Target, the gamma-glutamylcyclotransferase family protein ytfP: MRIFVYGSLRTKQGNSHWMTNALLLGEYSIDNYQLYSLGHYPGAVPGNGTVHGEVYRIDNATLAELDALRTRGGEYARQLIQTPYGSAWMYVYQRPVEGLTLIESGNWLDRDQY

Starting antibody Fv: VH: QVQLQESGPGLVKPSETLSLTCTVSGFSVSKAELHWVRQAPGKGLEWLGVIYILGYTEYNTPFTSRLTISVDTSKNQFSLKLSSVTAADTAVYYCARSQSDAFAHWGQGTLVTVSS VL: EIVLTQSPDFQSVTPKEKVTITCRASQSVYNILHWYQQKPDQSPKLLIKHASELHSGIPSRFSGSGSGTDFTLTINSLEAEDAATYYCQQSYETPLTFGQGTKLEIK

The predicted pose of the binder on its target:
């Protein structure tokens, strides 16, 4: 299965080791999402913006580990999105973003500018 | 118009390497996910493998040691090589492009017979 | 590996009747399940993608439904040209797999 990652799971980011056995398919920017900082990692929510990320081919074992990392306590939920590489899972942030820092560029790599 | 066309020898001897080329038009091989699928006579469809846009490959488990898929961007072609063939490899071979997860474009297919 | 099991293997059908073909996946493929038609000596032709999305140029008598493990292809008013073998195929995970096929014949 494919996954779209836009934060700490991206290449050379803090949680990229979870992706060691994944195949990078390429970069992608998804419209109609806004990126917010949660401190150590981001949350993407529906909105008028663009979020930049990477698409990977993964197996079910990796998906299960990422679910345990991201969806415990209802903080994120997986949604299927369409990419040029095919259908991919995206972890969409489920909690209110009021008071969180908006990363206007939509790129987690720019987080230190905000 | 998107078109895919398989070419190669129709007859291959046992233990030799089956080699096929898919010539594409209407898109660049460097911008597409490209697959090989085969169908033994009177049988169903079997996925063989894929080459991704960035050049990575994945092969179906029985073929991991024998199958090579590669791309030639200068000729807008991609190819299949299947080593150490037996009569069980006799099939119609299709090249295909995936789009939105599905195989939207197929070549016409080419029959390859493995026989002494 | 995800196994797709179609039912029936073969069906002889009268024109203008409704036909249903089922595909059951050994585990969830969500909606990432596709249907193809293959006539003798031809390459497969995409009919339905993502369980229910009609591919461009396919007649509206074809429809698909289902999600998870259970999927159905429906032909609402069978025409003579619909005599073919039908395959389901999943793209949720590699290896990509096809169902064994369902052959439809016209009486």
């Amino acid at each position: 299965m494919r996954i779209f990652v836009y934060g700490s799971l991206r290449t050379k980011q803090g949680n990229s080791h979870w992706m060691t056995n994944a195949l990078l398919l390429g970069e992608y920017s998804i419209d109609n999402y806004q990126l917010y900082s949660l401190g150590h990692y981001p949350g993407a929510v529906p909105g008028n913006g663009t979020v930049h990320g990477e698409v990977y081919r993964i197996d079910n074992a990796t998906l299960a580990e990422l679910d345990a990392l991201r969806t415990r306590g209802g903080e994120y939920a997986r949604q299927l999105i369409q990419t040029p590489y095919g259908s991919a899972w995206m972890y969409v942030y489920q909690r209110p973003v009021e008071g969180l820092t908006l990363i206007e560029s939509g790129n987690w790599l720019d987080r230190d500018q905000y | 118009q998107v078109q895919l066309q398989e070419s190669g020898p129709g007859l291959v001897k046992p233990s030799e390497t089956l080699s096929l080329t898919c010539t594409v038009s209407g898109f660049s091989v460097s911008k597409a996910e490209l697959h090989w699928v085969r169908q033994a006579p009177g049988k169903g469809l079997e996925w063989l493998g894929v080459i991704y846009i960035l050049g990575y490959t994945e092969y179906n488990t029985p073929f991991t040691s024998r199958l090579t898929i590669s791309v030639d961007t200068s000729k807008n072609q991609f190819s299949l090589k299947l080593s150490s063939v037996t009569a069980a490899d006799t099939a119609v071979y299709y090249c295909a492009r995936s789009q939105s997860d599905a195989f939207a474009h197929w070549g016409q297919g080419t029959l390859v017979t493995v026989s002494s | 590996e995800i196994v797709l099991t179609q039912s029936p293997d073969f069906q002889s059908v009268t024109p203008k009747e409704k036909v249903t073909i089922t595909c059951r996946a050994s585990q969830s493929v969500y909606n990432i399940l596709h249907w193809y038609q293959q006539k003798p000596d031809q390459s497969p032709k995409l009919l339905i993608k993502h369980a229910s999305e009609l591919h461009s140029g396919i007649p509206s008598r074809f429809s698909g439904s289902g999600s998870g493990t259970d999927f159905t292809l429906t032909i609402n008013s069978l025409e003579a040209e619909d005599a073919a073998t039908y395959y389901c195929q999943q793209s949720y995970e590699t290896p990509l797999t096809f169902g064994q096929g369902t052959k439809l014949e016209i009486k």

The site is mostly strand surface, comprising target M1, R2, L23 to Y28, R57 and L80 to W89, and includes a loop at P84 to G86. Initially, CDR-H2 covers target L23 to L25, acidic heavy-chain residues pair with both arginines, and the light chain meets target M1, L80, S87 and W89. Numbering is sequential along each chain. All structures and effects on binding are computational predictions, not measurements. Each variant is built on and compared with the incumbent, the best design so far.

The first variant combines heavy-chain E58N with light-chain I32P. The glutamate lies against target L23 and forms a salt bridge with R57, while the isoleucine contacts target L80 and S87. Predicted binding is much weaker, and no reliable pose emerges. Losing the charge or distorting CDR-L1 with proline could each be responsible.

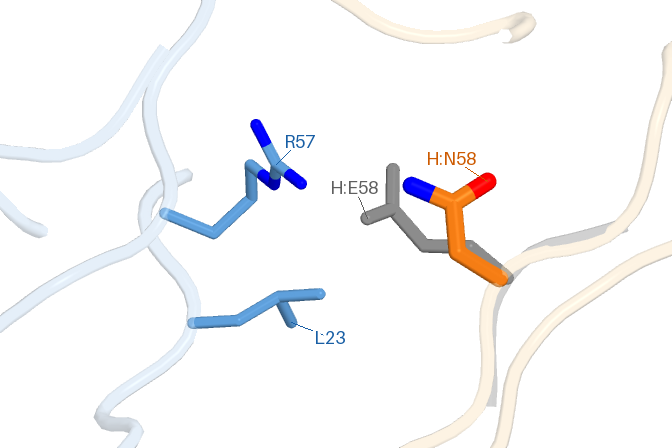
Heavy-chain E58N is overlaid on the starting pose near target L23 and R57, with the old side chain gray, the new one orange and target residues blue. In every panel, a dashed line is a polar contact in that particular model; the description keeps to bonds found in a majority of the models.

Light-chain N31Y and I32T replace an asparagine that grazes target L80 and the isoleucine resting on target L80 and S87. This pair underperforms badly in silico, so the starting design remains the incumbent. The variant cannot be placed with confidence, leaving no contacts to explain the result.

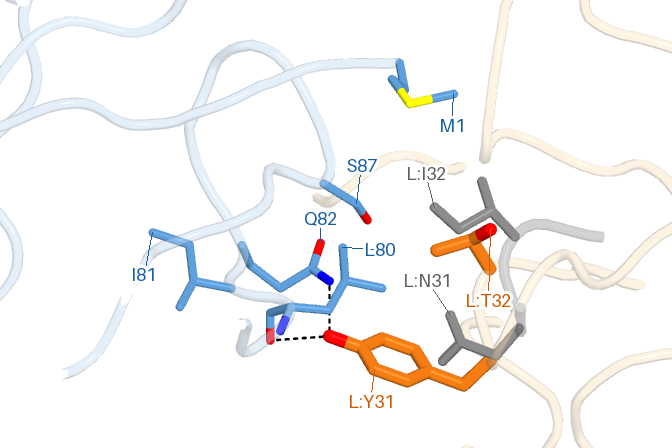
Light-chain N31Y and I32T are shown with target M1, L80, I81, Q82 and S87.

Heavy-chain S100W changes a CDR-H3 serine that has no consistent target contact. The substitution is predicted to stabilize the complex greatly and is carried forward. The tryptophan lies against target Y28, Q82, T83 and P84 and forms a backbone-to-backbone hydrogen bond with P84. Light-chain H50 moves from target S87 to Q82, and light-chain S91 gains a backbone hydrogen bond to target R2. Burial of the broad indole probably outweighs two losses: the heavy-chain E33 salt bridge to target R2 and the heavy-chain L54 contact with target L25.

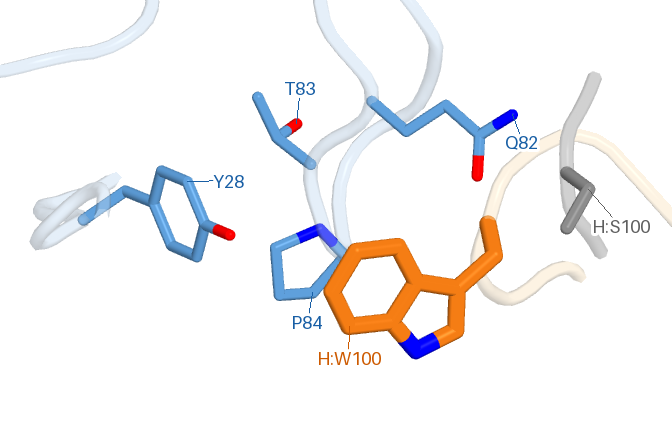
Heavy-chain S100W is shown with target Y28, Q82, T83 and P84.

Heavy-chain E58D and light-chain E93D shorten two acidic side chains. The first pairs with target R57, and the second has no lasting contact in the incumbent. Predicted binding is stronger, and both are retained. Heavy-chain D58 keeps the salt bridge, while light-chain D93 contacts target M1 and hydrogen-bonds to its backbone. Neighboring light-chain Y92 gains hydrogen bonds to target R2 and W89, plus packing against W89. CDR-L3 may now sit better at the target's N-terminus, although neither substitution is tested alone.

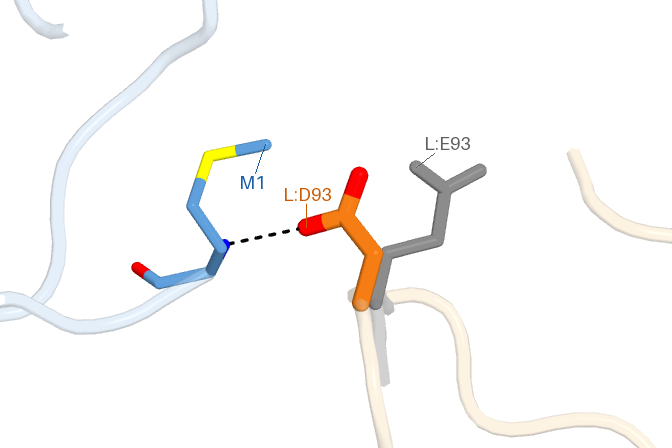
Light-chain E93D is shown beside target M1.

Light-chain H50S replaces the CDR-L2 histidine that rests against target Q82. The variant underperforms in silico. Serine scarcely reaches Q82, heavy-chain W100 loses target Y28, and light-chain Y92 loses its bond to target R2. The histidine ring may therefore help seat the tryptophan as well as supply its own contact.

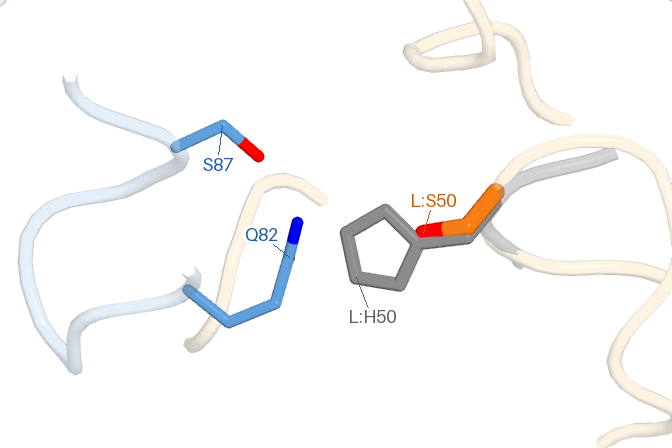
Light-chain H50S is shown with target Q82 and S87.

Heavy-chain W100S returns serine to the position spanning target Y28 and Q82 to P84. Predicted binding is far weaker. Serine holds no steady contact, and light-chain S91 and Y92 lose their backbone bonds to target R2. Heavy-chain E33 and L54 regain target R2 and L25, respectively, but these contacts apparently cannot make up for the indole.

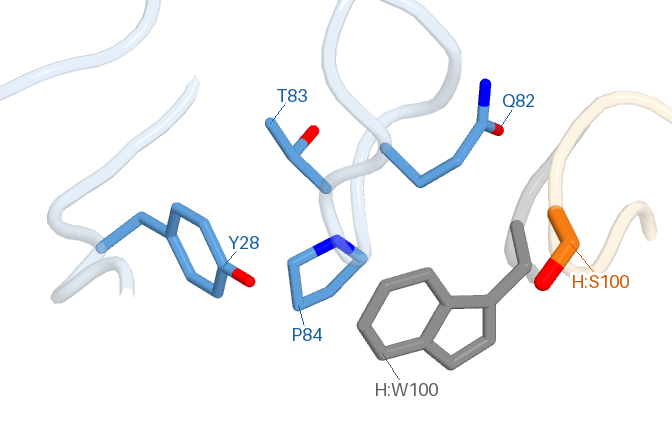
Heavy-chain W100S is shown with target Y28, Q82, T83 and P84.

Light-chain N31L and H50S alter an asparagine that now lacks a regular partner and the histidine on target Q82. Together they are predicted to destabilize the complex markedly. Leucine finds no stable contact, and the losses match those of light-chain H50S alone. The contacts do not explain the larger penalty.

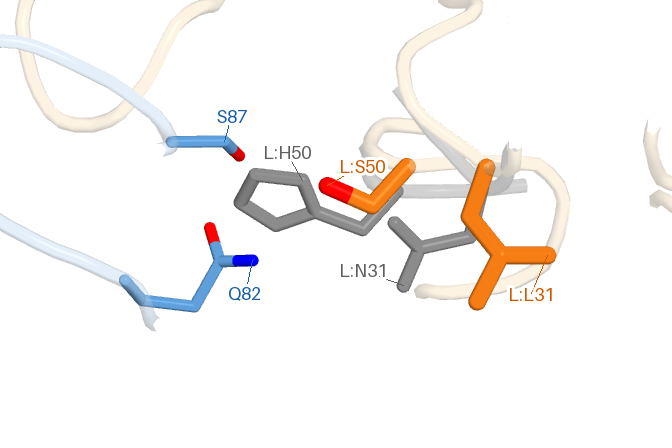
Light-chain H50S and N31L are shown with target Q82 and S87.

Heavy-chain Y52L and Q99M replace a CDR-H2 tyrosine on target L25 and a CDR-H3 glutamine that brushes target P84. The variant substantially underperforms in silico. The pose shifts, with leucine meeting target R57 and methionine remaining marginal. Heavy-chain E33 and L54 lose target Y85 and L24, respectively, and light-chain S91 loses target R2. The tyrosine ring may help position CDR-H2, but the methionine could also contribute.

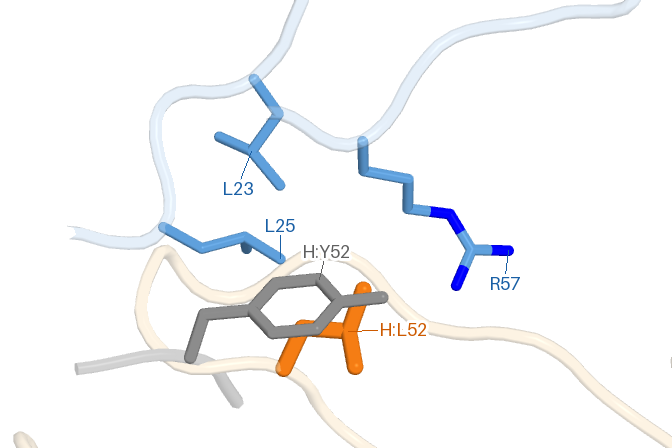
Heavy-chain Y52L is shown with target L23, L25 and R57.

Heavy-chain Y56G removes a CDR-H2 ring from target L23, while light-chain I32V trims the side chain on target L80 and S87. Predicted binding is stronger, and this variant becomes the incumbent. Glycine only skims target L23, but heavy-chain Y52 now covers that leucine as well as L25. Valine keeps the contact with target S87. Less bulk may let the remaining tyrosine settle across both leucines, though the benefit belongs to the pair.

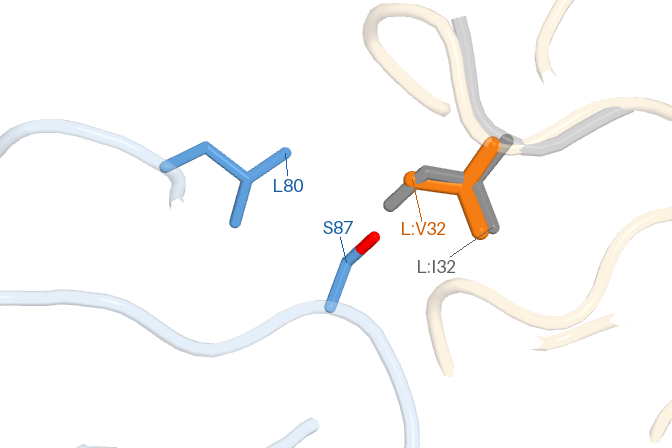
Light-chain I32V is shown with target L80 and S87.

Heavy-chain G56K and light-chain D93Y change the glycine near target L23 and the aspartate bonded to the backbone of target M1. The combination is predicted to be strongly destabilizing. Lysine reaches L23 and tyrosine still contacts M1, but the hydrogen bond to M1 disappears, as does that from light-chain Y92 to target R2. The added bulk seems a poor exchange for these polar contacts.

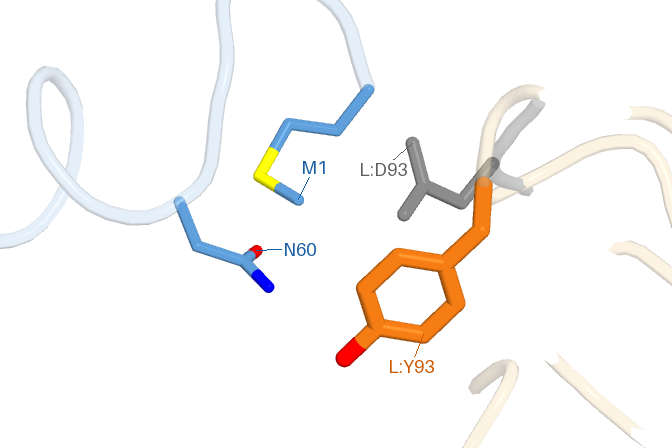
Light-chain D93Y is shown with target M1 and N60.

Heavy-chain Y52L is next paired with light-chain Y92W. The first tyrosine covers target L23 and L25; the second contacts target M1 and W89 and hydrogen-bonds to R2 and W89. Predicted binding is much weaker, with no dependable pose. Leucine lacks the ring, and tryptophan is larger and lacks the hydroxyl, so either patch could be disturbed.

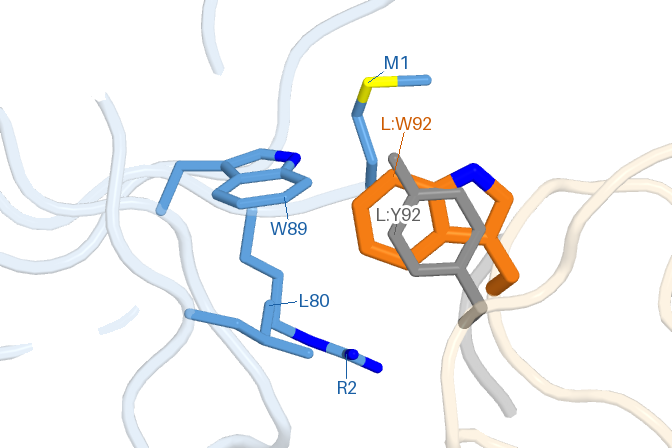
Light-chain Y92W is shown with target M1, R2, L80 and W89.

Heavy-chain W100T and A104D replace the tryptophan on target Y28 and Q82 to P84 and a CDR-H3 alanine without persistent contacts. The variant underperforms in silico. Threonine makes only glancing contact with target Q82, T83, P84 and G86, and aspartate finds no steady partner. Lost indole packing is a plausible cause, although an effect of the added charge cannot be excluded.

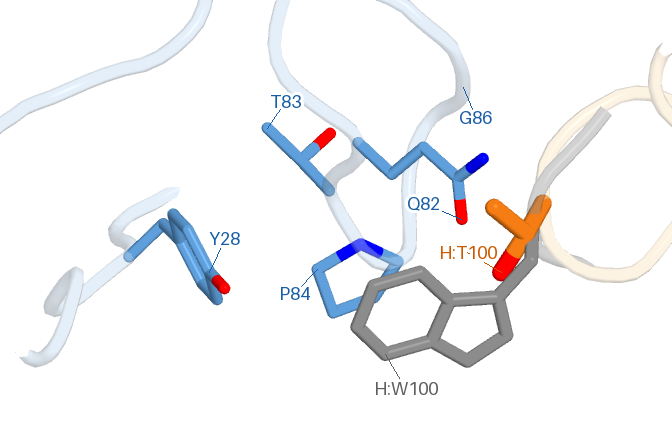
Heavy-chain W100T is shown with target Y28, Q82, T83, P84 and G86.

Heavy-chain D58E lengthens the partner of target R57, and heavy-chain W100L puts an aliphatic group at the target's Y28 and Q82 to P84 patch. The pair is predicted to destabilize the complex severely. The salt bridge survives and heavy-chain Y52 gains a hydrogen bond to target R57, but leucine contacts only target P84, without the backbone bond. Heavy-chain D101 also loses packing against target S87. Hydrophobicity alone appears insufficient at this patch.

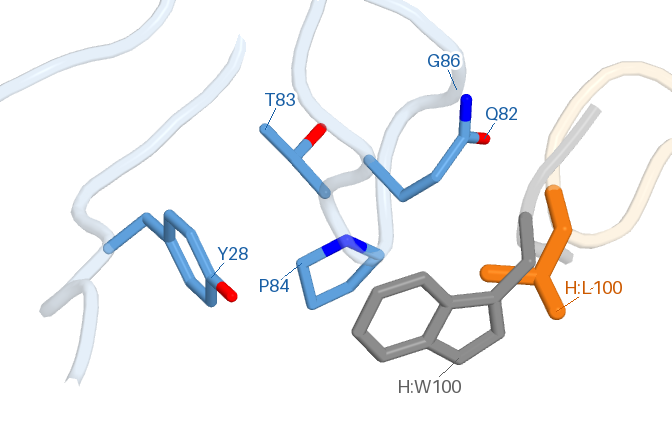
Heavy-chain W100L is shown with target Y28, Q82, T83, P84 and G86.

Heavy-chain W100G removes the side chain from the same four target residues entirely. Predicted binding is weaker. Glycine merely brushes target T83 to G86, and light-chain Y92 loses its bond to target R2. The penalty is milder than that of serine in an earlier incumbent, so the cost of losing the indole does not appear to track size alone.

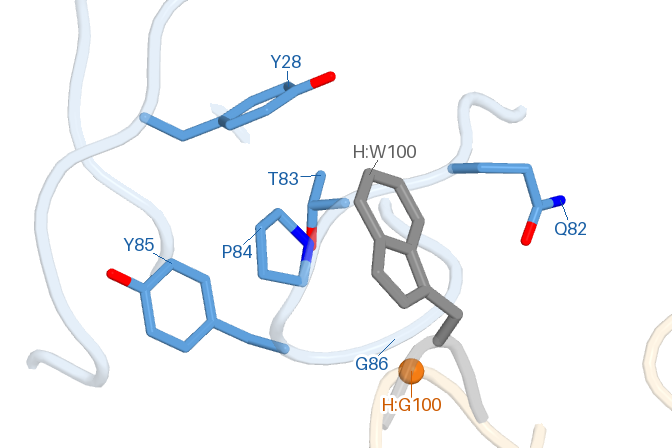
Heavy-chain W100G is shown with target Y28 and Q82 to G86.

Heavy-chain I53P and W100S replace the CDR-H2 isoleucine on target Y85 and the tryptophan on the adjoining patch. This variant underperforms by a wide margin in silico. Serine hydrogen-bonds to the backbone of target T83, while proline makes no sustained contact. One new bond probably cannot offset the loss of two packing groups.

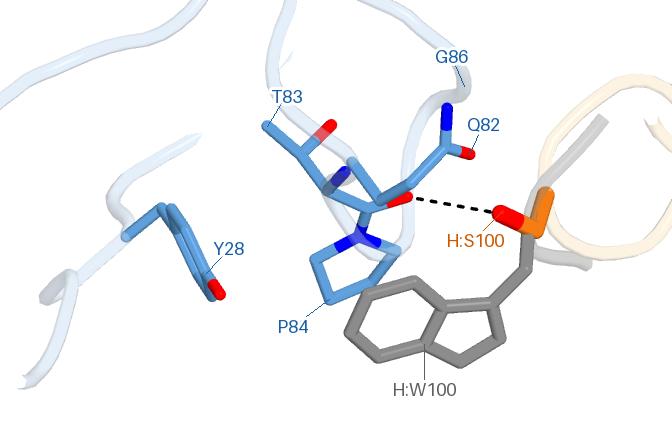
Heavy-chain W100S is shown with target Y28, Q82, T83, P84 and G86.

Heavy-chain Y52H exchanges the ring over target L23 and L25 for a smaller one. Predicted binding is essentially unchanged, and the incumbent keeps tyrosine. Histidine contacts both leucines, although heavy-chain E33 loses target Y85. A flat ring seems to matter more here than the tyrosine hydroxyl.

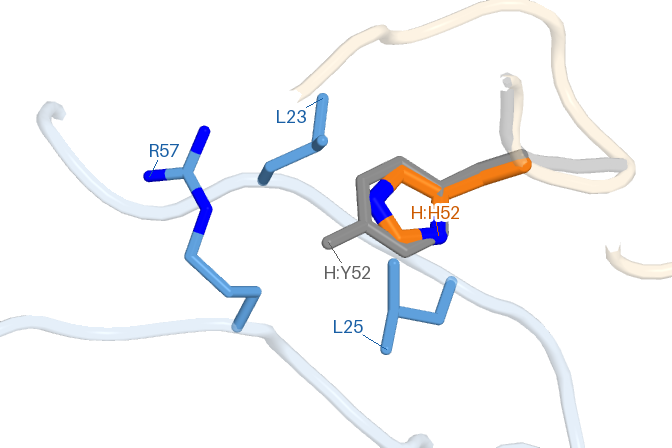
Heavy-chain Y52H is shown with target L23, L25 and R57.

The best design carries heavy-chain Y56G, E58D and S100W with light-chain I32V and E93D. Its interface is modelled with confidence, and its predicted binding is much stronger than that of the starting design.

Its sequence is: VH: QVQLQESGPGLVKPSETLSLTCTVSGFSVSKAELHWVRQAPGKGLEWLGVIYILGGTDYNTPFTSRLTISVDTSKNQFSLKLSSVTAADTAVYYCARSQWDAFAHWGQGTLVTVSS VL: EIVLTQSPDFQSVTPKEKVTITCRASQSVYNVLHWYQQKPDQSPKLLIKHASELHSGIPSRFSGSGSGTDFTLTINSLEAEDAATYYCQQSYDTPLTFGQGTKLEIK

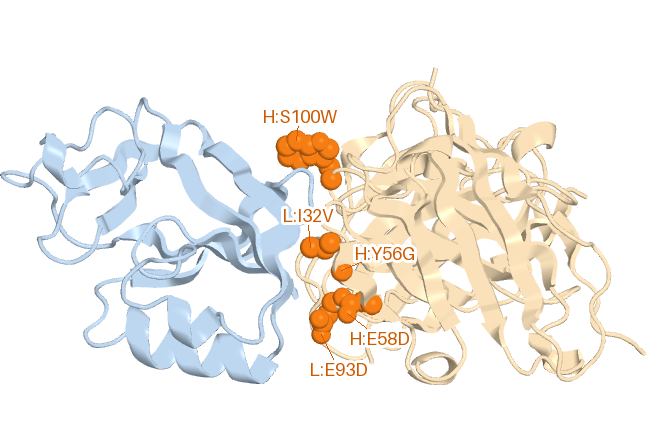
The whole complex is shown with the target pale blue, the binder pale orange and side chains that differ from the start as orange spheres.

Against this target, the predictions most clearly favor tryptophan at heavy-chain 100, covering target Y28 and Q82 to P84, supported by light-chain H50 on target Q82. They also favor a ring, tyrosine or histidine, at heavy-chain 52 over target L23 and L25. In the preferred model, heavy-chain D58 and D101 pair with target R57 and R2, heavy-chain I53 rests on target Y85, and light-chain Y92 and D93 engage the target's N-terminus, with the tyrosine also holding target W89. The preferences for heavy-chain G56 with light-chain V32, and for aspartate at heavy-chain 58 and light-chain 93, rest on paired substitutions. The predictions disfavor smaller residues at heavy-chain 100 and serine at light-chain 50. On the less certain evidence of pairs, they also disfavor leucine at heavy-chain 52, loss of the acid at heavy-chain 58, proline at heavy-chain 53, proline or threonine at light-chain 32, and added bulk at light-chain 31, 92 or 93.